Mutating a minibinder against an SRPBCC family protein

This site asks a binder to cover a greasy stretch of beta sheet while accommodating the charged side chains around it. Burying nonpolar surface generally pays, but burying a charge without a partner is costly. The target is an SRPBCC family protein, and the binder has 70 residues.

Target sequence: MSDIIISDKQLSSSAYSAIINLPIEQVDIAEWLFNLPEAEYQRCCPPDHISAGSTTTDDGTRMSINVEMIGKTLMVQHYVAEVATSSLCRMVSTSDAFTPNGRTRVQVIWTLSVKKIDENTCEYTNSVVAHPTQEFLDFIAEHGTPFEEAAEARQRDGGNHNGRETPLFAASIERRARARQQAKAA

Starting binder: MAKPNEKLLELYREVLRELFDVDDEEDVDEIAEILARSISPAFLLSVFRQAGSDELYEKAGNAIAEVMNS

Predicted starting complex, target first:
């Protein structure tokens, strides 16, 4: 019940893209994400990316778990996959945010997609949208932070993080797709 | 086998000290090394969240955040 999402307010919205130099048929976003080794995740945005793994919800829906720094906030995220295909993953988390002022929670919607550019290249897009929970609104009110100030800080820190991670994610997707192709050829 | 990085080892040391009350530093170091090779912080935190121990989860998250901001 404490997970009331206030969807008509937006904390942040960022989207960054990068080129993958492979035919789109060789790219599998869901396969990449749900089999991403923790060490590879850590290399995809040092020092922000701390830990990652995957599991399922009790009813069998796939879940990507990560722990990362966004600015000074440690985010613990449980991304439940609403869509998980080779070209699109849309995942939703009510994430715990451990801030210098204490813990709160925000909704984060993480969308990974790829679209074809030509026969040998595709465009990967990393999109992150955050919405406050009622708990978050109470939290910032308790600490005297206006919503616009909190949203500006989240947009700045989240955008900085997402901008840095996006090309590294794309490179990881490409490397692992190439490795899969090489293993088939051997 | 790959050596865990120092931040990960420190995360597990804090978990052992704060959550499991391991008070022998030699044991803390030894067990943290084992945990860092075997258990991810992401999964450890998820277990605390699901187990319903808000106090333990809060302490673990705060400890990890403090290490990362130091």
């Amino acid at each position: 019940m404490s997970d009331i999402i206030i969807s008509d307010k937006q904390l942040s919205s960022s989207a960054y893209s990068a080129i993958i130099n492979l035919p789109i048929e060789q790219v599998d976003i869901a396969e990449w994400l749900f089999n991403l080794p923790e060490a590879e995740y850590q290399r995809c945005c040092p020092p922000d990316h701390i830990s990652a793994g995957s599991t399922t919800t009790d009813d069998g829906t796939r879940m990507s778990i990560n722990v990362e720094m966004i600015g000074k906030t440690l985010m613990v995220q449980h991304y439940v996959a609403e869509v998980a295909t080779s070209s699109l993953c849309r995942m939703v988390s009510t994430s715990d945010a451990f801030t210098p002022n204490g813990r709160t929670r925000v909704q984060v919607i993480w969308t990974l997609s790829v679209k074809k550019i030509d026969e040998n290249t595709c465009e990967y897009t990393n999109s992150v949208v955050a919405h406050p929970t009622q708990e978050f609104l109470d939290f910032i009110a308790e600490h005297g932070t206006p919503f616009e100030e909190a949203a500006e800080a989240r947009q700045r820190d989240g955008g900085n993080h997402n901008g840095r991670e996006t090309p590294l994610f794309a490179a990881s997707i490409e490397r692992r797709a190439r490795a899969r192709q090489q293993a088939k050829a051997a | 086998m790959a050596k865990p990085n120092e931040k990960l080892l420190e995360l597990y040391r804090e978990v052992l000290r704060e959550l499991f009350d391991v008070d022998d530093e030699e044991d803390v170091d030894e067990i943290a090394e084992i945990l860092a090779r075997s258990i991810s912080p992401a999964f450890l935190l998820s277990v605390f969240r699901q187990a319903g121990s808000d106090e333990l989860y809060e302490k673990a998250g705060n400890a990890i955040a403090e290490v990362m901001n130091s």

All structures and binding effects here are computed, and none has been measured. Each mutant is made from and compared with the reference, meaning the best design so far.

We begin with leucine 11 to threonine plus glutamate 58 to leucine. Leu11 grazes the target's Ile50, while Glu58, in helix 4, forms a salt bridge with its Arg103. Together they are predicted to leave binding alone, and neither is kept. Thr11 has no lasting contact, and Leu58 lies against the target's Phe98 and Arg103, so nonpolar contact may offset the lost ion pair.

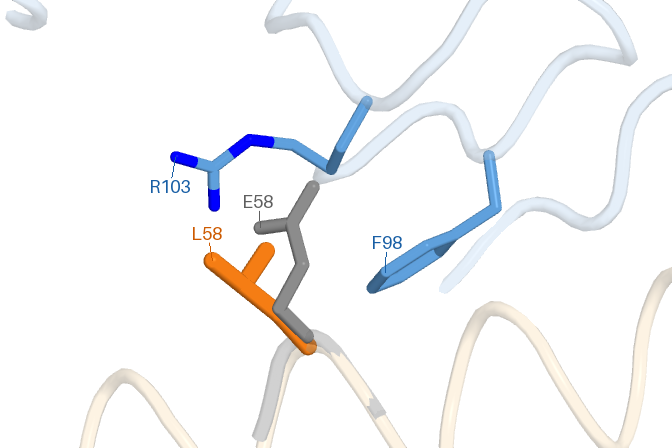
Glutamate 58 to leucine beside the target's Phe98 and Arg103, with the old side chain gray, the new one orange and target residues blue. In every panel, a dashed line is a polar contact in that particular model; the text goes by what most predictions agree on, which may be fewer bonds.

Next come phenylalanine 43 to leucine and asparagine 69 to aspartate. Phe43 makes no lasting contact, and Asn69 touches the target's Lys72 and hydrogen bonds to its backbone. Modelled binding is judged equivalent, so the reference stands. Leu43 also stays clear, while Asp69 trades the hydrogen bond for a salt bridge to Lys72, perhaps an even exchange.

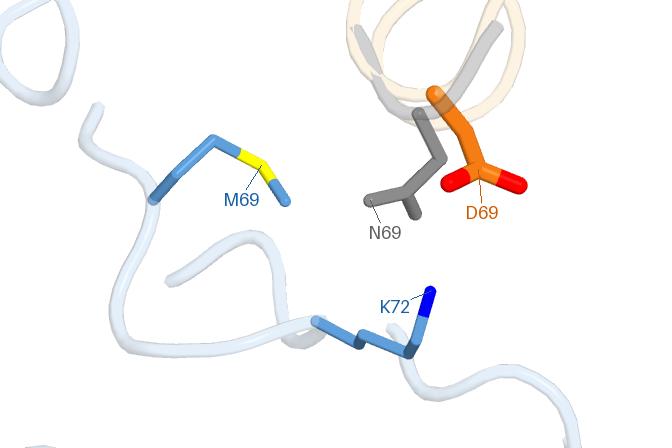
Asparagine 69 to aspartate, with the target's Met69 and Lys72.

Serine 40 to phenylalanine changes a loop residue that hydrogen bonds to the target's Glu38 and Ser51. The prediction is a setback, and the mutation is dropped. No reliable binding arrangement emerges, possibly because the ring is too bulky for this polar corner.

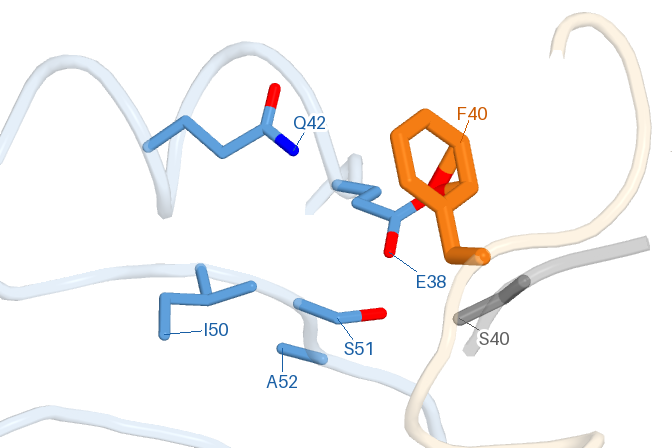
Serine 40 to phenylalanine, near the target's Glu38, Gln42 and Ser51.

Phenylalanine 43 to arginine returns to that helix 3 position without a lasting contact. Predicted recognition improves, and this mutant becomes the reference. Arg43 has no steady partner either, and the binder's Ser40 loses its hydrogen bond to the target's Ser51, so the contacts do not explain the gain.

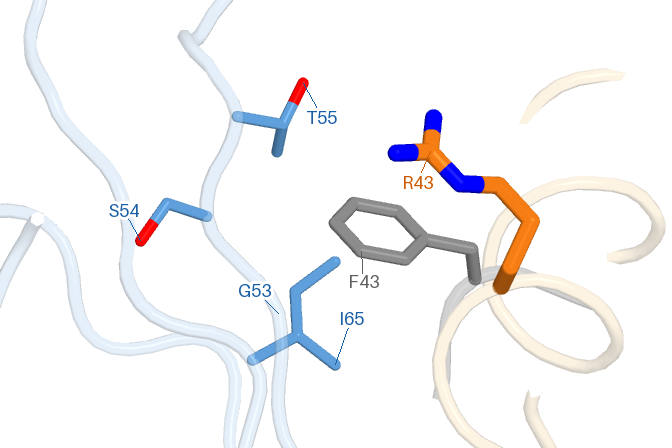
Phenylalanine 43 to arginine, with the target's Gly53, Ser54, Thr55 and Ile65.

Now take arginine 49 to phenylalanine with alanine 65 to glycine. Arg49 rests on the target's His78, near the like charge of its Arg105, and Ala65 touches its Leu74. In silico this looks like a downgrade, and both are discarded. Phe49 still meets His78, but Gly65 hardly reaches Leu74. Glycine removes packing and tends to loosen helices, though either mutation could be responsible.

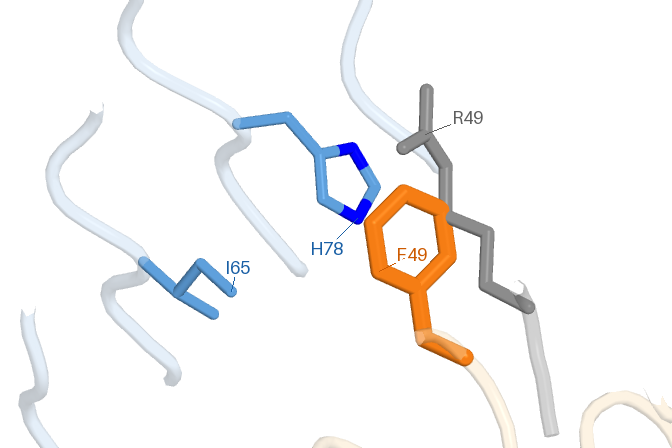
Arginine 49 to phenylalanine, with the target's Ile65 and His78.

Consider arginine 43 to alanine with tyrosine 57 to tryptophan. Arg43 has no steady partner, while Tyr57, in helix 4, contacts the target's Asp96 and Phe98 and hydrogen bonds to Asp96. The pair is expected to worsen binding and is not kept. Ala43 has no lasting contact. Trp57 retains tyrosine's contacts and reaches the target's Val76, which the binder's Leu45 loses. The larger ring may crowd its neighbor, but losing Arg43 could matter too.

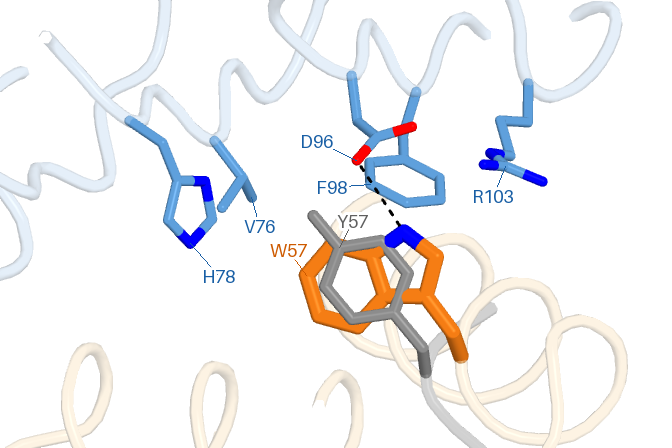
Tyrosine 57 to tryptophan, among the target's Val76, Asp96 and Phe98.

Another mutant combines leucine 45 to phenylalanine and alanine 65 to leucine. Leu45, in helix 3, sits on the target's Val67 and Val76, and Ala65, in helix 4, on its Leu74. Computed binding is judged better, and both enter the reference. Phe45 keeps the same valines, while Leu65 spans the target's Met69, Leu74, Phe98 and Thr99. The binder's Tyr57 also reaches the target's Arg103. Fuller coverage of nonpolar surface is a plausible reason, though the credit cannot be divided.

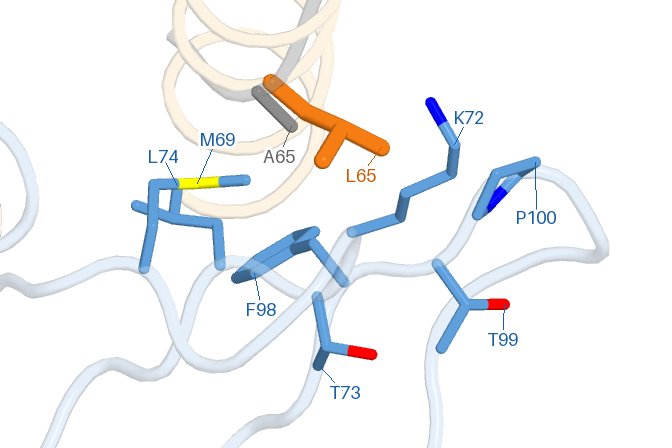
Alanine 65 to leucine, with the target's Met69, Leu74, Phe98 and Thr99.

Asparagine 62 to aspartate alters a helix 4 residue that brushes the target's Phe98. The prediction is a large setback, so Asn62 stays. The binder adopts a different pose, with Asp62 just reaching the target's Arg103. So light an original contact hardly explains a loss this size.

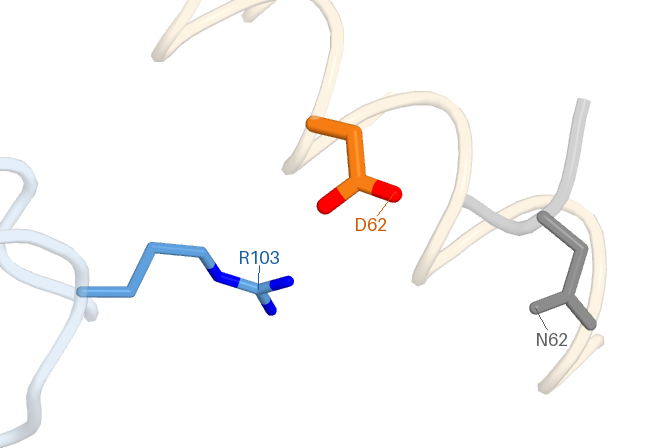
Asparagine 62 to aspartate near the target's Arg103, with the old binder laid onto the new pose.

Phenylalanine 45 to leucine comes with asparagine 62 to glutamate. Phe45 covers the target's Val67 and Val76, and Asn62 skims its Phe98. Predicted recognition is poorer, and the reference is unchanged. Both replacements keep those partners, but the binder's Arg49 loses a hydrogen bond to the target's His78, and Tyr57 loses the target's Arg103. Thinner packing or the added charge could be the cause.

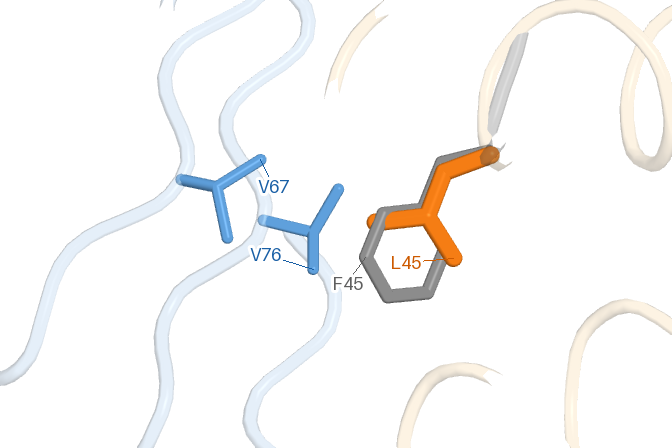
Phenylalanine 45 to leucine, over the target's Val67 and Val76.

Next are alanine 42 to lysine and glycine 61 to arginine. Ala42, in helix 3, nestles against the target's Ser51, Ala52 and Ile65, with a backbone hydrogen bond to Ser51. Gly61, in helix 4, lightly meets the target's Leu74 and Phe98. In silico this looks like a major downgrade, and both are dropped. The model finds no convincing placement, suggesting that one or both positions lack room for a long, charged side chain.

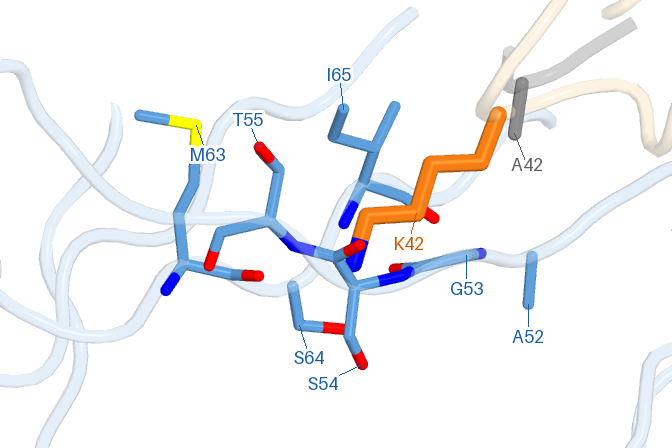
Alanine 42 to lysine, laid onto the earlier pose beside the target's Ala52, Gly53 and Ile65.

Consider serine 40 to valine with methionine 68 to glutamate. Ser40 now only grazes the target's Glu38 and Ser51, and Met68, in helix 4, lies on its Ile50 and Met69. The pair is predicted to improve binding and becomes the reference. Val40 skims Ser51, and Glu68 keeps methionine's partners, presumably through its methylene groups. The binder's Tyr57 trades a hydrogen bond to the target's His78 for packing against it, and Pro41 eases away from Ser51. None of this clearly explains the gain.

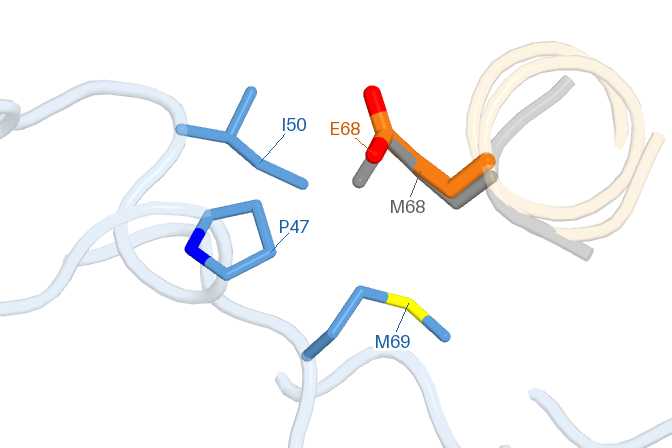
Methionine 68 to glutamate, with the target's Pro47, Ile50 and Met69.

Isoleucine 64 to threonine is paired with glutamate 68 to tryptophan. Ile64, in helix 4, contacts the target's Leu74, and Glu68 its Ile50 and Met69. Modelled binding is judged equivalent, so neither is adopted. Thr64 holds Leu74, and Trp68 adds the target's Pro47 to the existing partners. Either both are tolerated or their effects cancel.

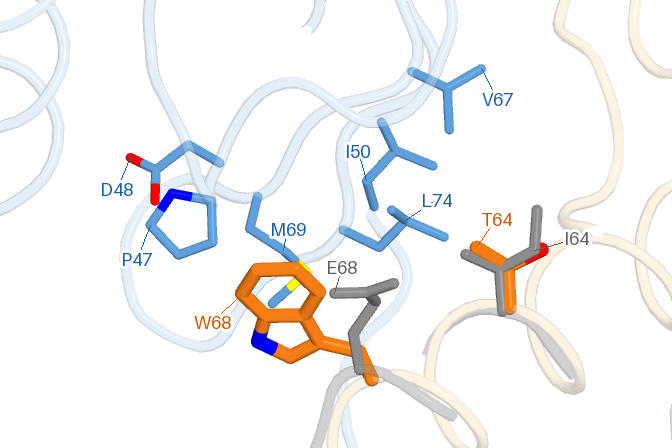
Glutamate 68 to tryptophan and isoleucine 64 to threonine, with the target's Pro47, Ile50, Met69 and Leu74.

Isoleucine 64 to leucine rearranges the same side chain against the target's Leu74. The prediction is a large setback, and Ile64 stays. Leu64 still touches Leu74, and the binder's Val40 and Pro41 even gain contacts, so the contacts give no explanation. Shape may matter, since isoleucine and threonine both branch at the beta carbon and leucine does not.

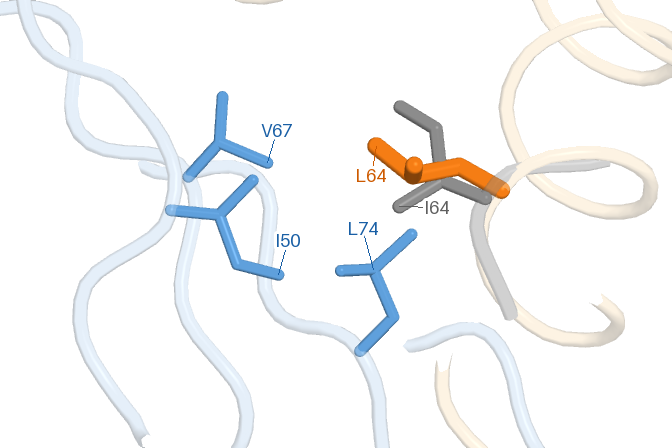
Isoleucine 64 to leucine, with the target's Ile50, Val67 and Leu74.

Proline 41 to asparagine comes with serine 46 to threonine. Pro41, in the loop, brushes the target's Glu38 and Ser51, and Ser46, in helix 3, its Thr55, Ile65 and His78. Predicted recognition is far poorer, and both are discarded. Asn41 keeps its light contacts, while Thr46 only grazes Ile65. Proline may brace the entry into helix 3, or threonine may fit badly, and this pair cannot separate the two.

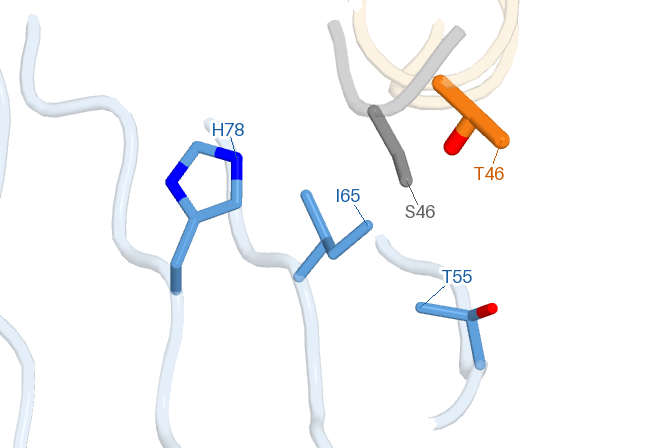
Serine 46 to threonine, with the target's Thr55, Ile65 and His78.

Now take asparagine 62 to aspartate with valine 67 to isoleucine. Asn62 skims the target's Phe98, and the binder's Val67 has no lasting contact. In silico this looks like a wash, and the reference holds. Asp62 still skims Phe98, and Ile67 stays clear. The earlier large loss with Asp62 therefore seems to depend on the surrounding sequence or pose.

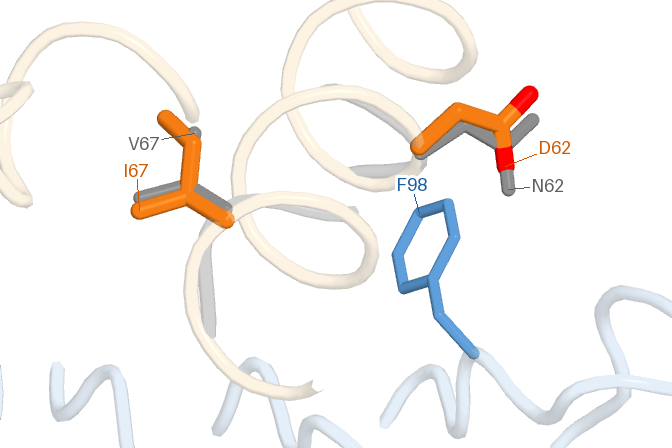
Asparagine 62 to aspartate and valine 67 to isoleucine, with the target's Phe98.

Consider leucine 65 to proline, at the residue spanning the target's Met69, Leu74, Phe98 and Thr99. It is expected to worsen binding sharply and is not kept. No dependable pose is found. Proline has neither leucine's reach nor a backbone amide hydrogen, so it probably sacrifices packing and distorts helix 4.

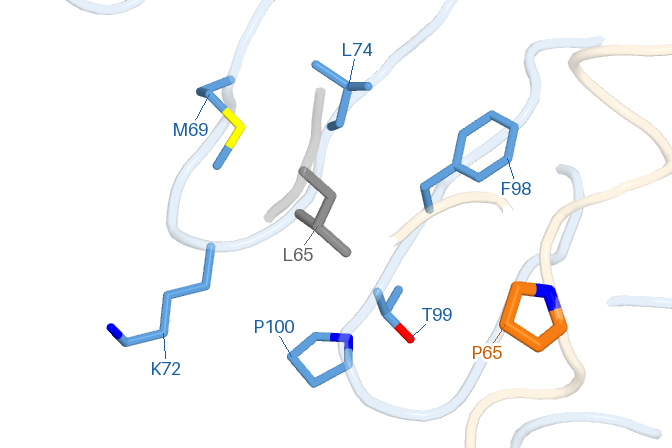
Leucine 65 to proline, laid onto the earlier pose beside the target's Met69, Leu74, Phe98 and Thr99.

Proline 41 to glutamate is combined with asparagine 62 to aspartate. Pro41 lightly touches the target's Glu38 and Ser51, and Asn62 its Phe98. Computed binding is judged worse, so both are dropped. Asp62 still brushes Phe98, while Glu41 puts a negative charge near Glu38. Repulsion may add to the cost of losing proline, though Asp62 could also contribute.

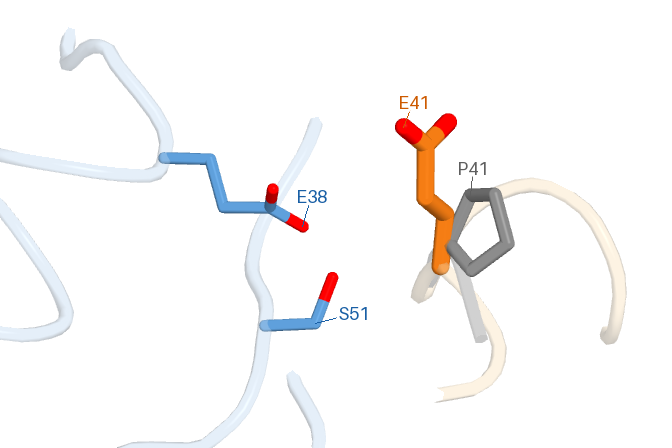
Proline 41 to glutamate, with the target's Glu38 and Ser51.

The best design overall carries serine 40 to valine, phenylalanine 43 to arginine, leucine 45 to phenylalanine, alanine 65 to leucine and methionine 68 to glutamate. It is predicted to bind far better than the start, with a confidently modelled interface.

Final binder: MAKPNEKLLELYREVLRELFDVDDEEDVDEIAEILARSIVPARLFSVFRQAGSDELYEKAGNAILEVENS

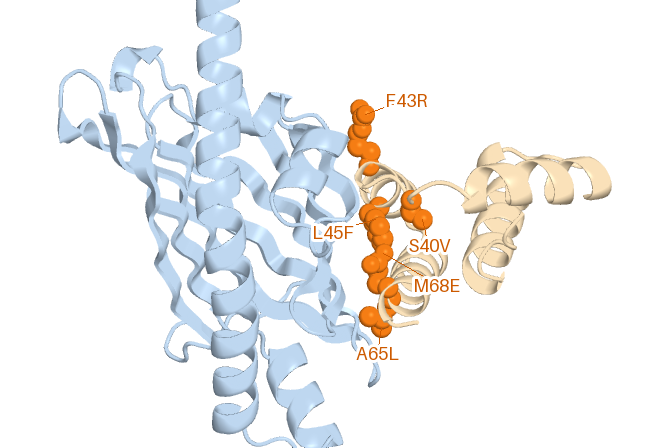
The final complex, with the target pale blue, the binder pale orange and side chains that differ from the start as orange spheres.

For this target, the predictions favor well-fitted nonpolar side chains on helices 3 and 4. The binder's Phe45 covers the target's Val67 and Val76, Leu65 spans its Met69, Leu74, Phe98 and Thr99, and beta-branched Ile64 meets its Leu74. Small Ala42 lets the backbone hydrogen bond to the target's Ser51.

Around that core, the favored binder has Tyr57 hydrogen bonding to the target's Asp96, Arg49 against its His78, and Asp54 and Glu58 pairing with its Arg103, although position 58 appears to tolerate leucine. Binder residues Ile39 and Glu68 lie on the target's Ile50, and Arg43 ends up against its Gly53.

The predictions argue against a bulky ring at binder position 40, leucine at 64 and proline at 65. Less certainly, because the mutations came in pairs or gave mixed results, they discourage replacing Pro41, putting long charged residues at 42 and 61, glycine at 65, and acids at 62.